Changing a nanobody against a bacterial glutaredoxin

The starting design is a 126-residue nanobody (VHH) that sits against a helix and neighboring strands of its target, a bacterial glutaredoxin. All structures here are computed rather than measured, so read every effect on binding as a prediction.

Target: MQVLSYGTSWCAQTQLLRRLLDRLGVPYRYVDLETHPEVHPTLRFLTGGRLSHPVVYVGGEVLVEPTPAELERALWRRGYLWW

Starting design: QVQLQESGGGLVQAGGSLTLSCAVSGLTSSINTMGWFRQAPGKEREFVAAIIWSDGSTYYTDSVKGRFTISRDNAKNTVFLQMNSLKPEDTAVYYCAALVLPPAYIDTGEEPYLYWGQGTQVTVSS

Co-folded model of the target and the binder:
């Protein structure tokens, strides 16, 4: 059961997705790219060579710069939501 | 677990070519992406090139596009970096890396994990 939110404190989309996860009651870990440079190589591989963010890892599925709707659909698809 | 061993580094004159190899062993079925990073003296480790394991798509940092080619040999579990038209600014320790993602259908609680090789020195003299 692993949801990882990668982003930065200054990125509004990062924080919007975090608030969505909080509102949906989905446990996750936030990884700030400015204070965790050790994850940059992972992000470059996940984003096709760029250090794009936000990125959300949803139990085996990687979402690059998802909209809130895309994140919610992935959470549903992966069994994190039960509507 | 995955183990990576680079080879092929060395000294070459500007304009020359080298081929780096990365031998991959261990549990290779969970590999999502493999690629190369490099670290020049006094600089941070930077992305060079990647190849997506499932479909063979490739990506390159801008400074190497058109000069470097990443490829893989599935039969020998080897990834290559062909480096042509080398410049002194390409001088660095080159690291092979492999990103492992847990299988999507198994909830093990495992996270993405990045394996590194030991590095191989490439030196380009002017």
């Amino acid at each position: 059961m692993q949801v990882l939110s990668y982003g930065t404190s200054w990125c509004a989309q990062t924080q919007l997705l975090r608030r969505l996860l909080d509102r949906l009651g989905v446990p996750y870990r936030y990884v700030d790219l400015e204070t965790h440079p050790e994850v940059h190589p992972t992000l470059r591989f996940l984003t096709g060579g760029r250090l794009s963010h936000p990125v959300v890892y949803v139990g085996g599925e990687v979402l690059v710069e998802p909209t809130p709707a895309e994140l919610e659909r992935a959470l549903w698809r992966r069994g994190y939501l039960w509507w | 677990q995955v183990q990576l061993q680079e080879s092929g580094g060395g000294l070459v004159q500007a304009g020359g070519s080298l081929t780096l190899s990365c031998a991959v062993s261990g549990l290779t079925s969970s590999i999502n992406t493999m690629g190369w990073f490099r670290q020049a003296p006094g600089k941070e480790r930077e992305f060079v090139a990647a190849i997506i394991w499932s479909d063979g798509s490739t990506y390159y940092t801008d400074s190497v596009k058109g000069r470097f080619t990443i490829s893989r040999d599935n039969a020998k579990n080897t990834v290559f970096l062909q480096m042509n038209s080398l410049k002194p600014e390409d001088t660095a320790v080159y690291y092979c890396a492999a990103l492992v993602l847990p299988p999507a259908y198994i909830d093990t609680g495992e996270e993405p994990y990045l394996y590194w090789g030991q590095g191989t020195q490439v030196t380009v003299s002017s």

Numbering runs sequentially along each chain, without an antibody scheme. Target Phe45, on the helix, is surrounded by binder Thr33, Phe37, Phe47, Ala50, Ala97, Leu99 and Leu114. The binder's CDR3 loop reaches the strands, where Leu101 meets target Val62, Pro112 lies against target Leu4 and Tyr57, and Glu111 forms a salt bridge with target Arg29. This design is the initial template, meaning the best design so far, from which each mutant is made and against which it is judged.

1. What does p.Leu101Phe + p.Pro112Leu do in CDR3? Result: The mutant is expected to be a weaker binder. In the template, these residues rest on target Val62, Leu4 and Tyr57. Both replacements are hydrophobic but larger and may fit the strands poorly, though the mutant cannot be placed reliably and neither change can be singled out.

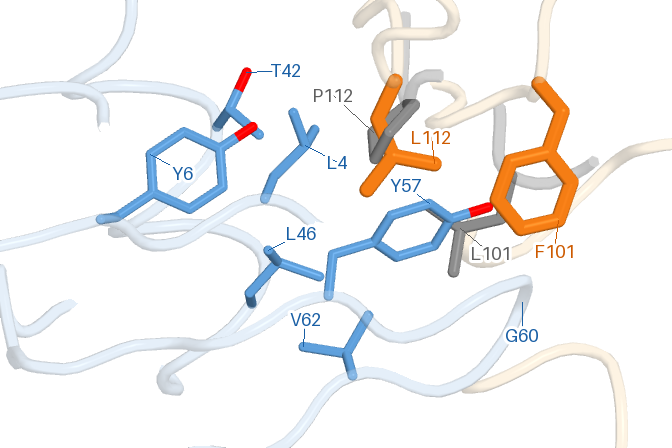
Close-up of p.Leu101Phe + p.Pro112Leu, with old side chains gray, new ones orange and target residues, including Leu4, Tyr57 and Val62, blue. Here and below, any dashes link polar atoms that lie close in one sampled model; the description keeps to bonds found in a majority of the models.

2. What follows from p.Gly35Ala in CDR1? Result: A much weaker binder is expected. Gly35 only grazes target Phe45, and no dependable binding arrangement emerges with alanine. There may be too little room beside the ring for even a methyl group.

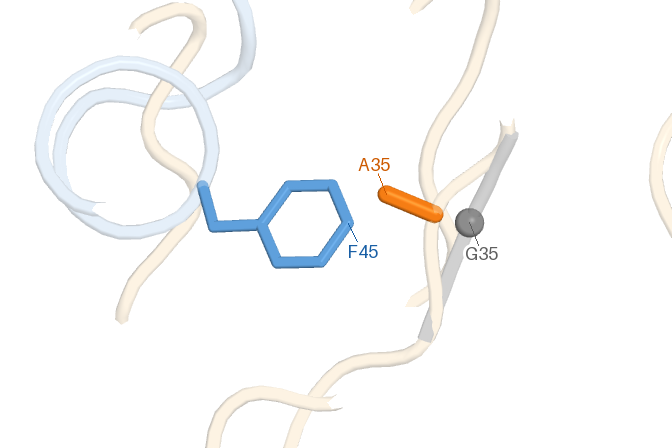
The p.Gly35Ala mutant is overlaid on the template's pose beside target Phe45.

3. How does p.Pro102Asn in CDR3 fare? Result: It is expected to be a stronger binder and becomes the template. Proline brushes target Tyr57 and Gly60, while asparagine brushes these and Gly59. Such light contacts explain little, although removing the proline ring may let the loop settle differently.

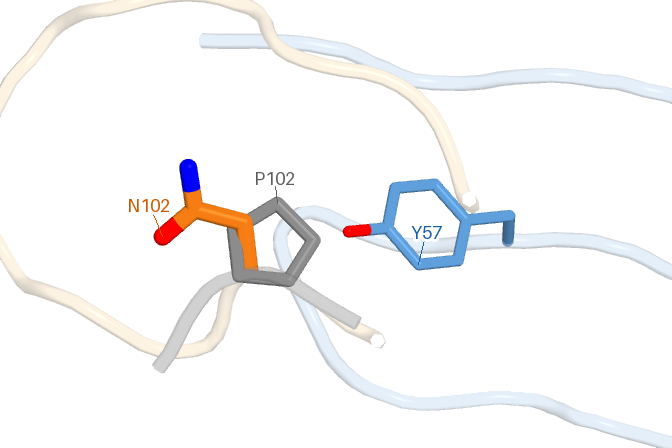
The p.Pro102Asn change is shown near target Tyr57.

4. What about p.Leu101Tyr + p.Asp107Leu, both in CDR3? Result: This pair is expected to make a much weaker binder. In the current template, Leu101 lies against target Tyr57 and Val62, while Asp107 has no lasting contact. The mutant's position is uncertain, so the cause could be the bulkier ring, the loss of the charged aspartate, or both.

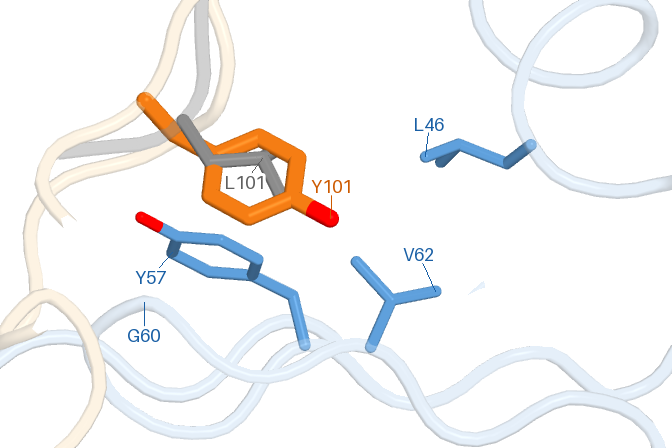
The p.Leu101Tyr change is overlaid on the template's pose near target Leu46, Tyr57 and Val62.

5. What happens with p.Glu111Asn in CDR3? Result: The expectation is a much weaker binder. Glu111 pairs with target Arg29, and the shorter, neutral asparagine cannot form that salt bridge. This is a plausible cause, though the mutant yields no trustworthy complex to inspect.

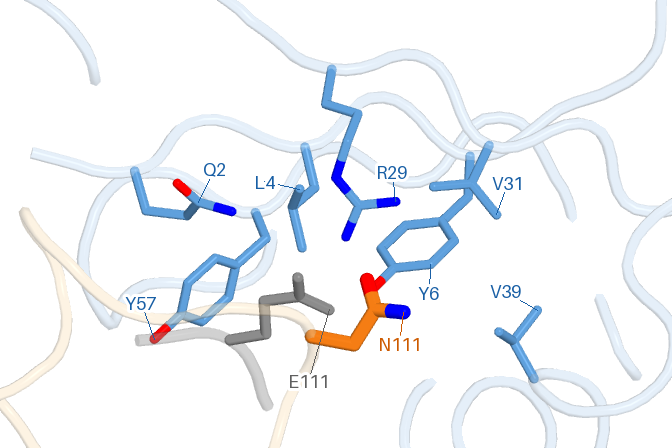
The p.Glu111Asn mutant is laid onto the template's pose near target Gln2, Leu4 and Arg29.

6. And p.Glu111Met at the same position? Result: It is expected to be a weaker binder. Methionine gives up the salt bridge to target Arg29 and leans on target Leu4. The hydrophobic contact appears to repay only part of what the charge pair provides.

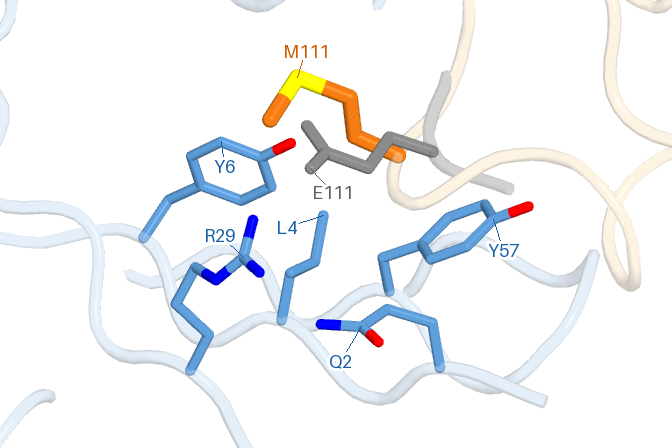
The p.Glu111Met change appears with target Leu4, Arg29 and Tyr57.

7. What is the effect of p.Ala97Val at the base of CDR3? Result: This mutant is expected to be a much weaker binder. Valine contacts target Phe45 just as alanine does, but the nanobody shifts on the target. The branched side chain probably needs more space than the original arrangement offers.

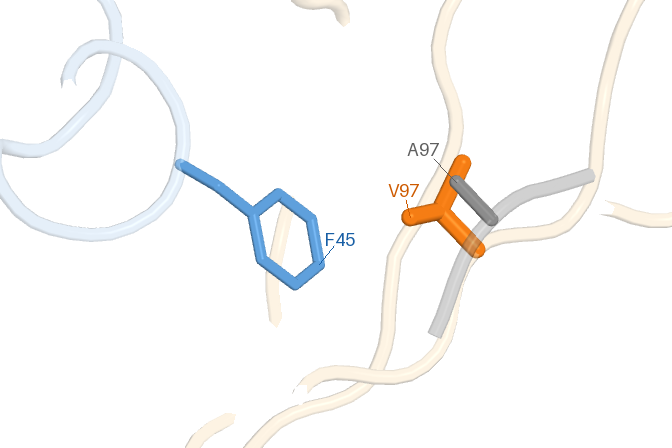
The p.Ala97Val change is shown beside target Phe45.

8. How does p.Gly35Ile in CDR1 compare with the template? Result: Isoleucine is expected to give a much weaker binder. Glycine lightly touches target Phe45, whereas the mutant finds no convincing placement. Together with the alanine mutant, this suggests that a side chain here intrudes on the space for the target's ring.

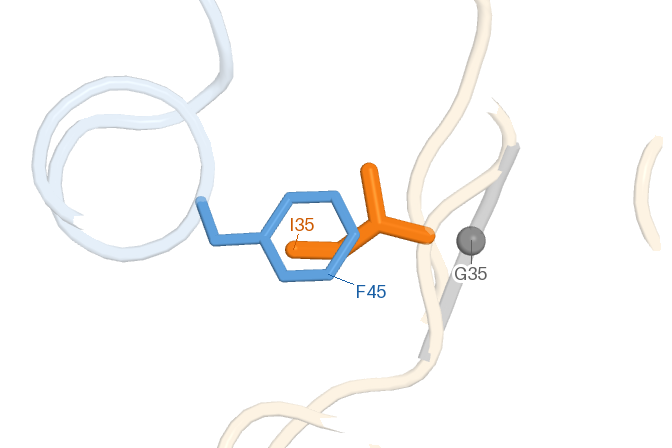
The p.Gly35Ile mutant is superimposed on the template's pose at target Phe45.

9. What comes of p.Ile52Lys + p.Ile106Thr, in CDR2 and CDR3? Result: A stronger binder is expected, and both changes join the template. Neither position holds a consistent target contact before or after, so contacts do not explain the gain. Both changes replace a hydrophobic side chain with a more polar one, but their separate contributions are unknown.

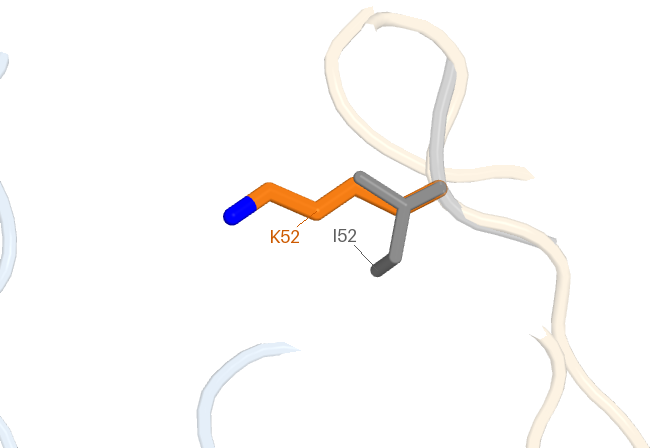
The p.Ile52Lys change is shown with no target residue close enough to draw.

10. What does p.Thr33Tyr do in CDR1? Result: The mutant is expected to be a stronger binder and is carried forward as the template. Threonine contacts target Phe45, while tyrosine reaches both Phe45 and Leu46, so its ring plausibly covers more of the helix's hydrophobic face. Elsewhere, binder Leu99 gains contact with target Thr42, and binder Phe47 loses contact with target Phe45.

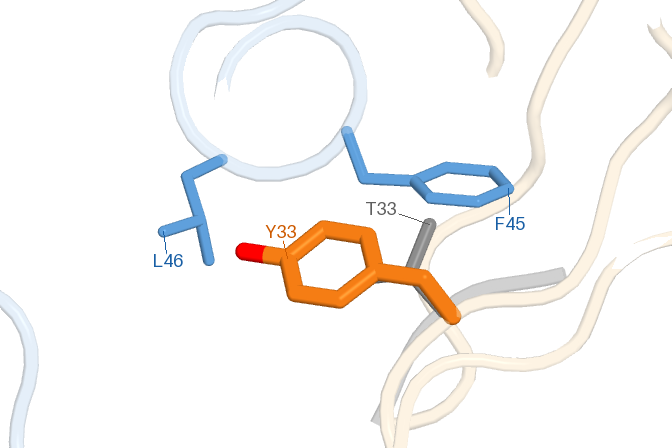
The p.Thr33Tyr change appears beside target Phe45 and Leu46.

11. How does p.Leu101Arg + p.Pro112Leu in CDR3 turn out? Result: It is expected to be a weaker binder. Leu101 rests on target Leu46 and Val62, and its backbone hydrogen-bonds to target Tyr57. Arginine instead hydrogen-bonds to target Tyr57 and the Gly59 backbone and touches Gly60, but sits near the like charge of target Arg78. Position 112 keeps its contact with target Tyr57. The salt bridge to target Arg29 passes from binder Glu111 to Glu110, while binder Thr108 and Gly109 gain backbone hydrogen bonds to target Arg29 and Gln2, respectively. Lost hydrophobic packing and charge repulsion may outweigh the new bonds.

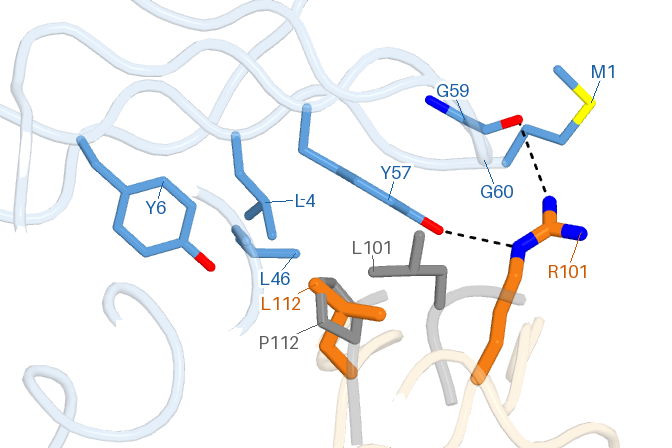
The p.Leu101Arg + p.Pro112Leu changes are shown with target Leu46, Tyr57, Gly59 and Gly60.

12. What does p.Pro112Leu do alone? Result: By itself it is expected to make a much weaker binder. Proline contacts target Tyr57, and leucine adds target Tyr6 and Thr42. However, binder Glu111 loses its salt bridge to target Arg29 and lies against target Leu4 and Tyr57. Proline may hold the loop in a shape that aims its neighbor at the arginine. The smaller loss in mutants 1 and 11 suggests that the cost depends on the rest of the loop.

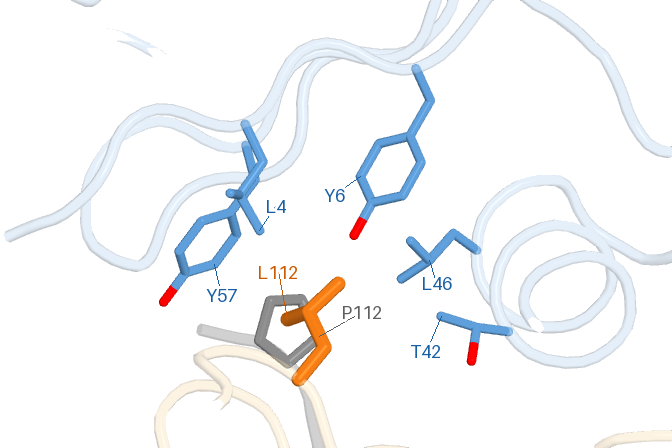
The p.Pro112Leu change appears among target Tyr6, Thr42 and Tyr57.

13. What happens with p.Glu111Arg + p.Pro112Ser in CDR3? Result: A much weaker binder is expected. The template residues engage target Arg29 and Tyr57, respectively, and the mutant has no reliable placement. A positive charge facing target Arg29 and a looser backbone could each contribute.

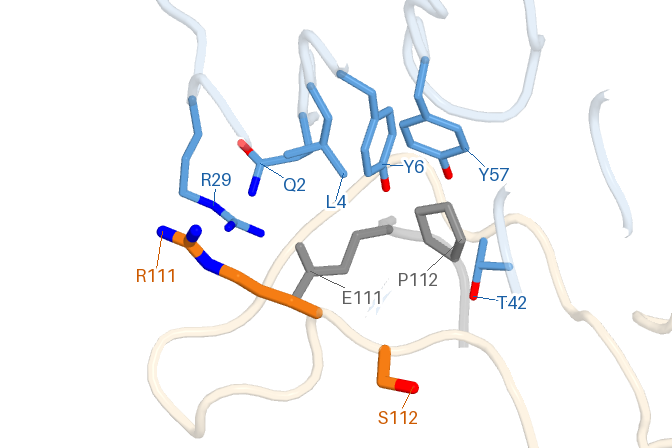
The p.Glu111Arg + p.Pro112Ser mutant is overlaid on the template's pose near target Arg29 and Tyr57.

14. What about p.Ala97Met at the base of CDR3? Result: Methionine is expected to give a much weaker binder. Alanine sits against target Phe45, and with the longer side chain no credible complex emerges. As with valine, crowding is the likely reason.

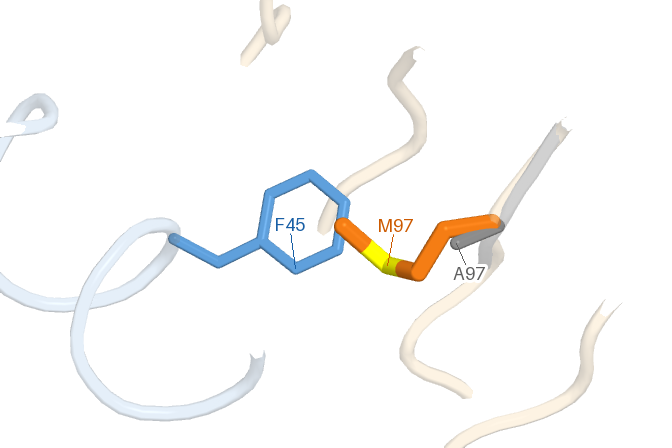
The p.Ala97Met mutant is laid onto the template's pose beside target Phe45.

15. How does p.Tyr33Phe + p.Ala50Ser, in CDR1 and CDR2, fare? Result: The mutant is expected to be a much weaker binder. Phenylalanine only skims target Phe45 and Leu46, where tyrosine packs against them. Serine keeps alanine's contact with target Phe45 but brings a polar group to a hydrophobic ring. Binder Phe47 regains contact with that ring, while binder Leu101 loses its backbone hydrogen bond to target Tyr57. Either change, or both, could be responsible.

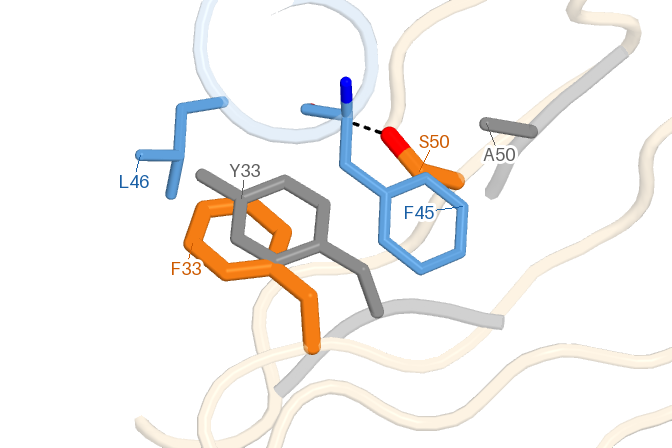
The p.Tyr33Phe + p.Ala50Ser changes are shown with target Phe45 and Leu46.

16. What is the effect of p.Leu101Tyr + p.Glu111Val in CDR3? Result: Together they are expected to make a much weaker binder. Tyrosine touches and hydrogen-bonds to target Tyr57, but lacks leucine's contacts with target Leu46 and Val62. Valine meets target Leu4 in place of the salt bridge to Arg29. Both losses may matter, and their shares cannot be separated.

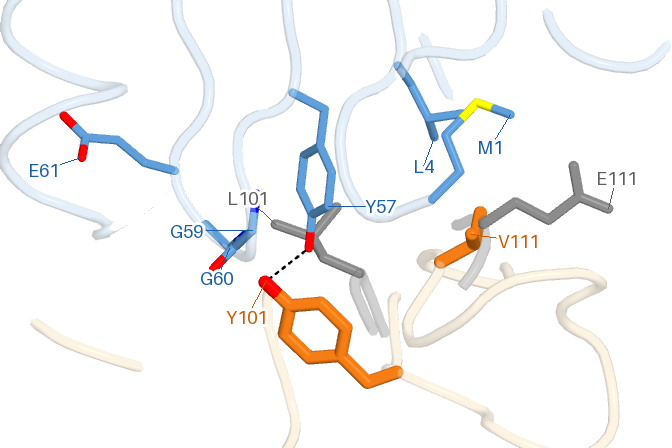
The p.Leu101Tyr + p.Glu111Val changes appear near target Leu4 and Tyr57, with the template laid onto the mutant's pose.

The best design overall is mutant 10, which carries p.Thr33Tyr + p.Ile52Lys + p.Pro102Asn + p.Ile106Thr. It is expected to be a much stronger binder than the starting design, and its interface is predicted with moderate confidence.

Final design: QVQLQESGGGLVQAGGSLTLSCAVSGLTSSINYMGWFRQAPGKEREFVAAIKWSDGSTYYTDSVKGRFTISRDNAKNTVFLQMNSLKPEDTAVYYCAALVLNPAYTDTGEEPYLYWGQGTQVTVSS

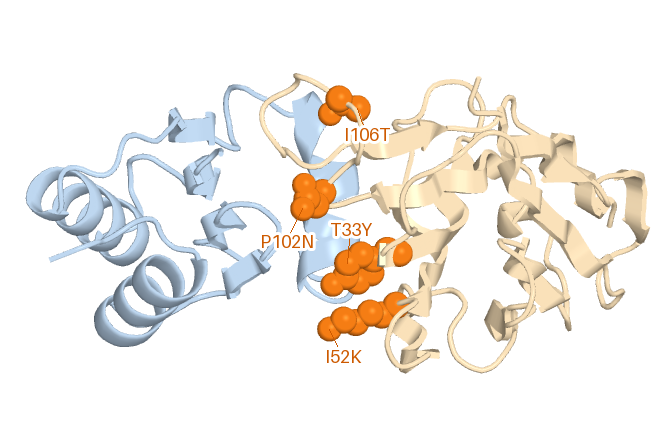
The whole final complex is shown with the target pale blue, the binder pale orange and side chains that differ from the start as orange spheres.

The predictions favor a close-fitting hydrophobic pocket around target Phe45. Binder Tyr33, Phe37, Leu99 and Leu114 supply the large side chains, with Tyr33 also reaching target Leu46, while Gly35, Ala50 and Ala97 stay small. Along the target's strands, they favor binder Leu101 against Val62, a negatively charged Glu111 paired with Arg29, and Pro112 against Tyr57. They also favor Asn102 and the Lys52 and Thr106 pair in the binder, for reasons the contacts leave unclear.

The changes to avoid, by these predictions, are added bulk at binder positions 35 and 97, loss of the negative charge at 111, and replacement of Pro112. Aromatic or positively charged residues at 101, and Phe33 with Ser50, also look unfavorable, though that evidence comes only from paired changes.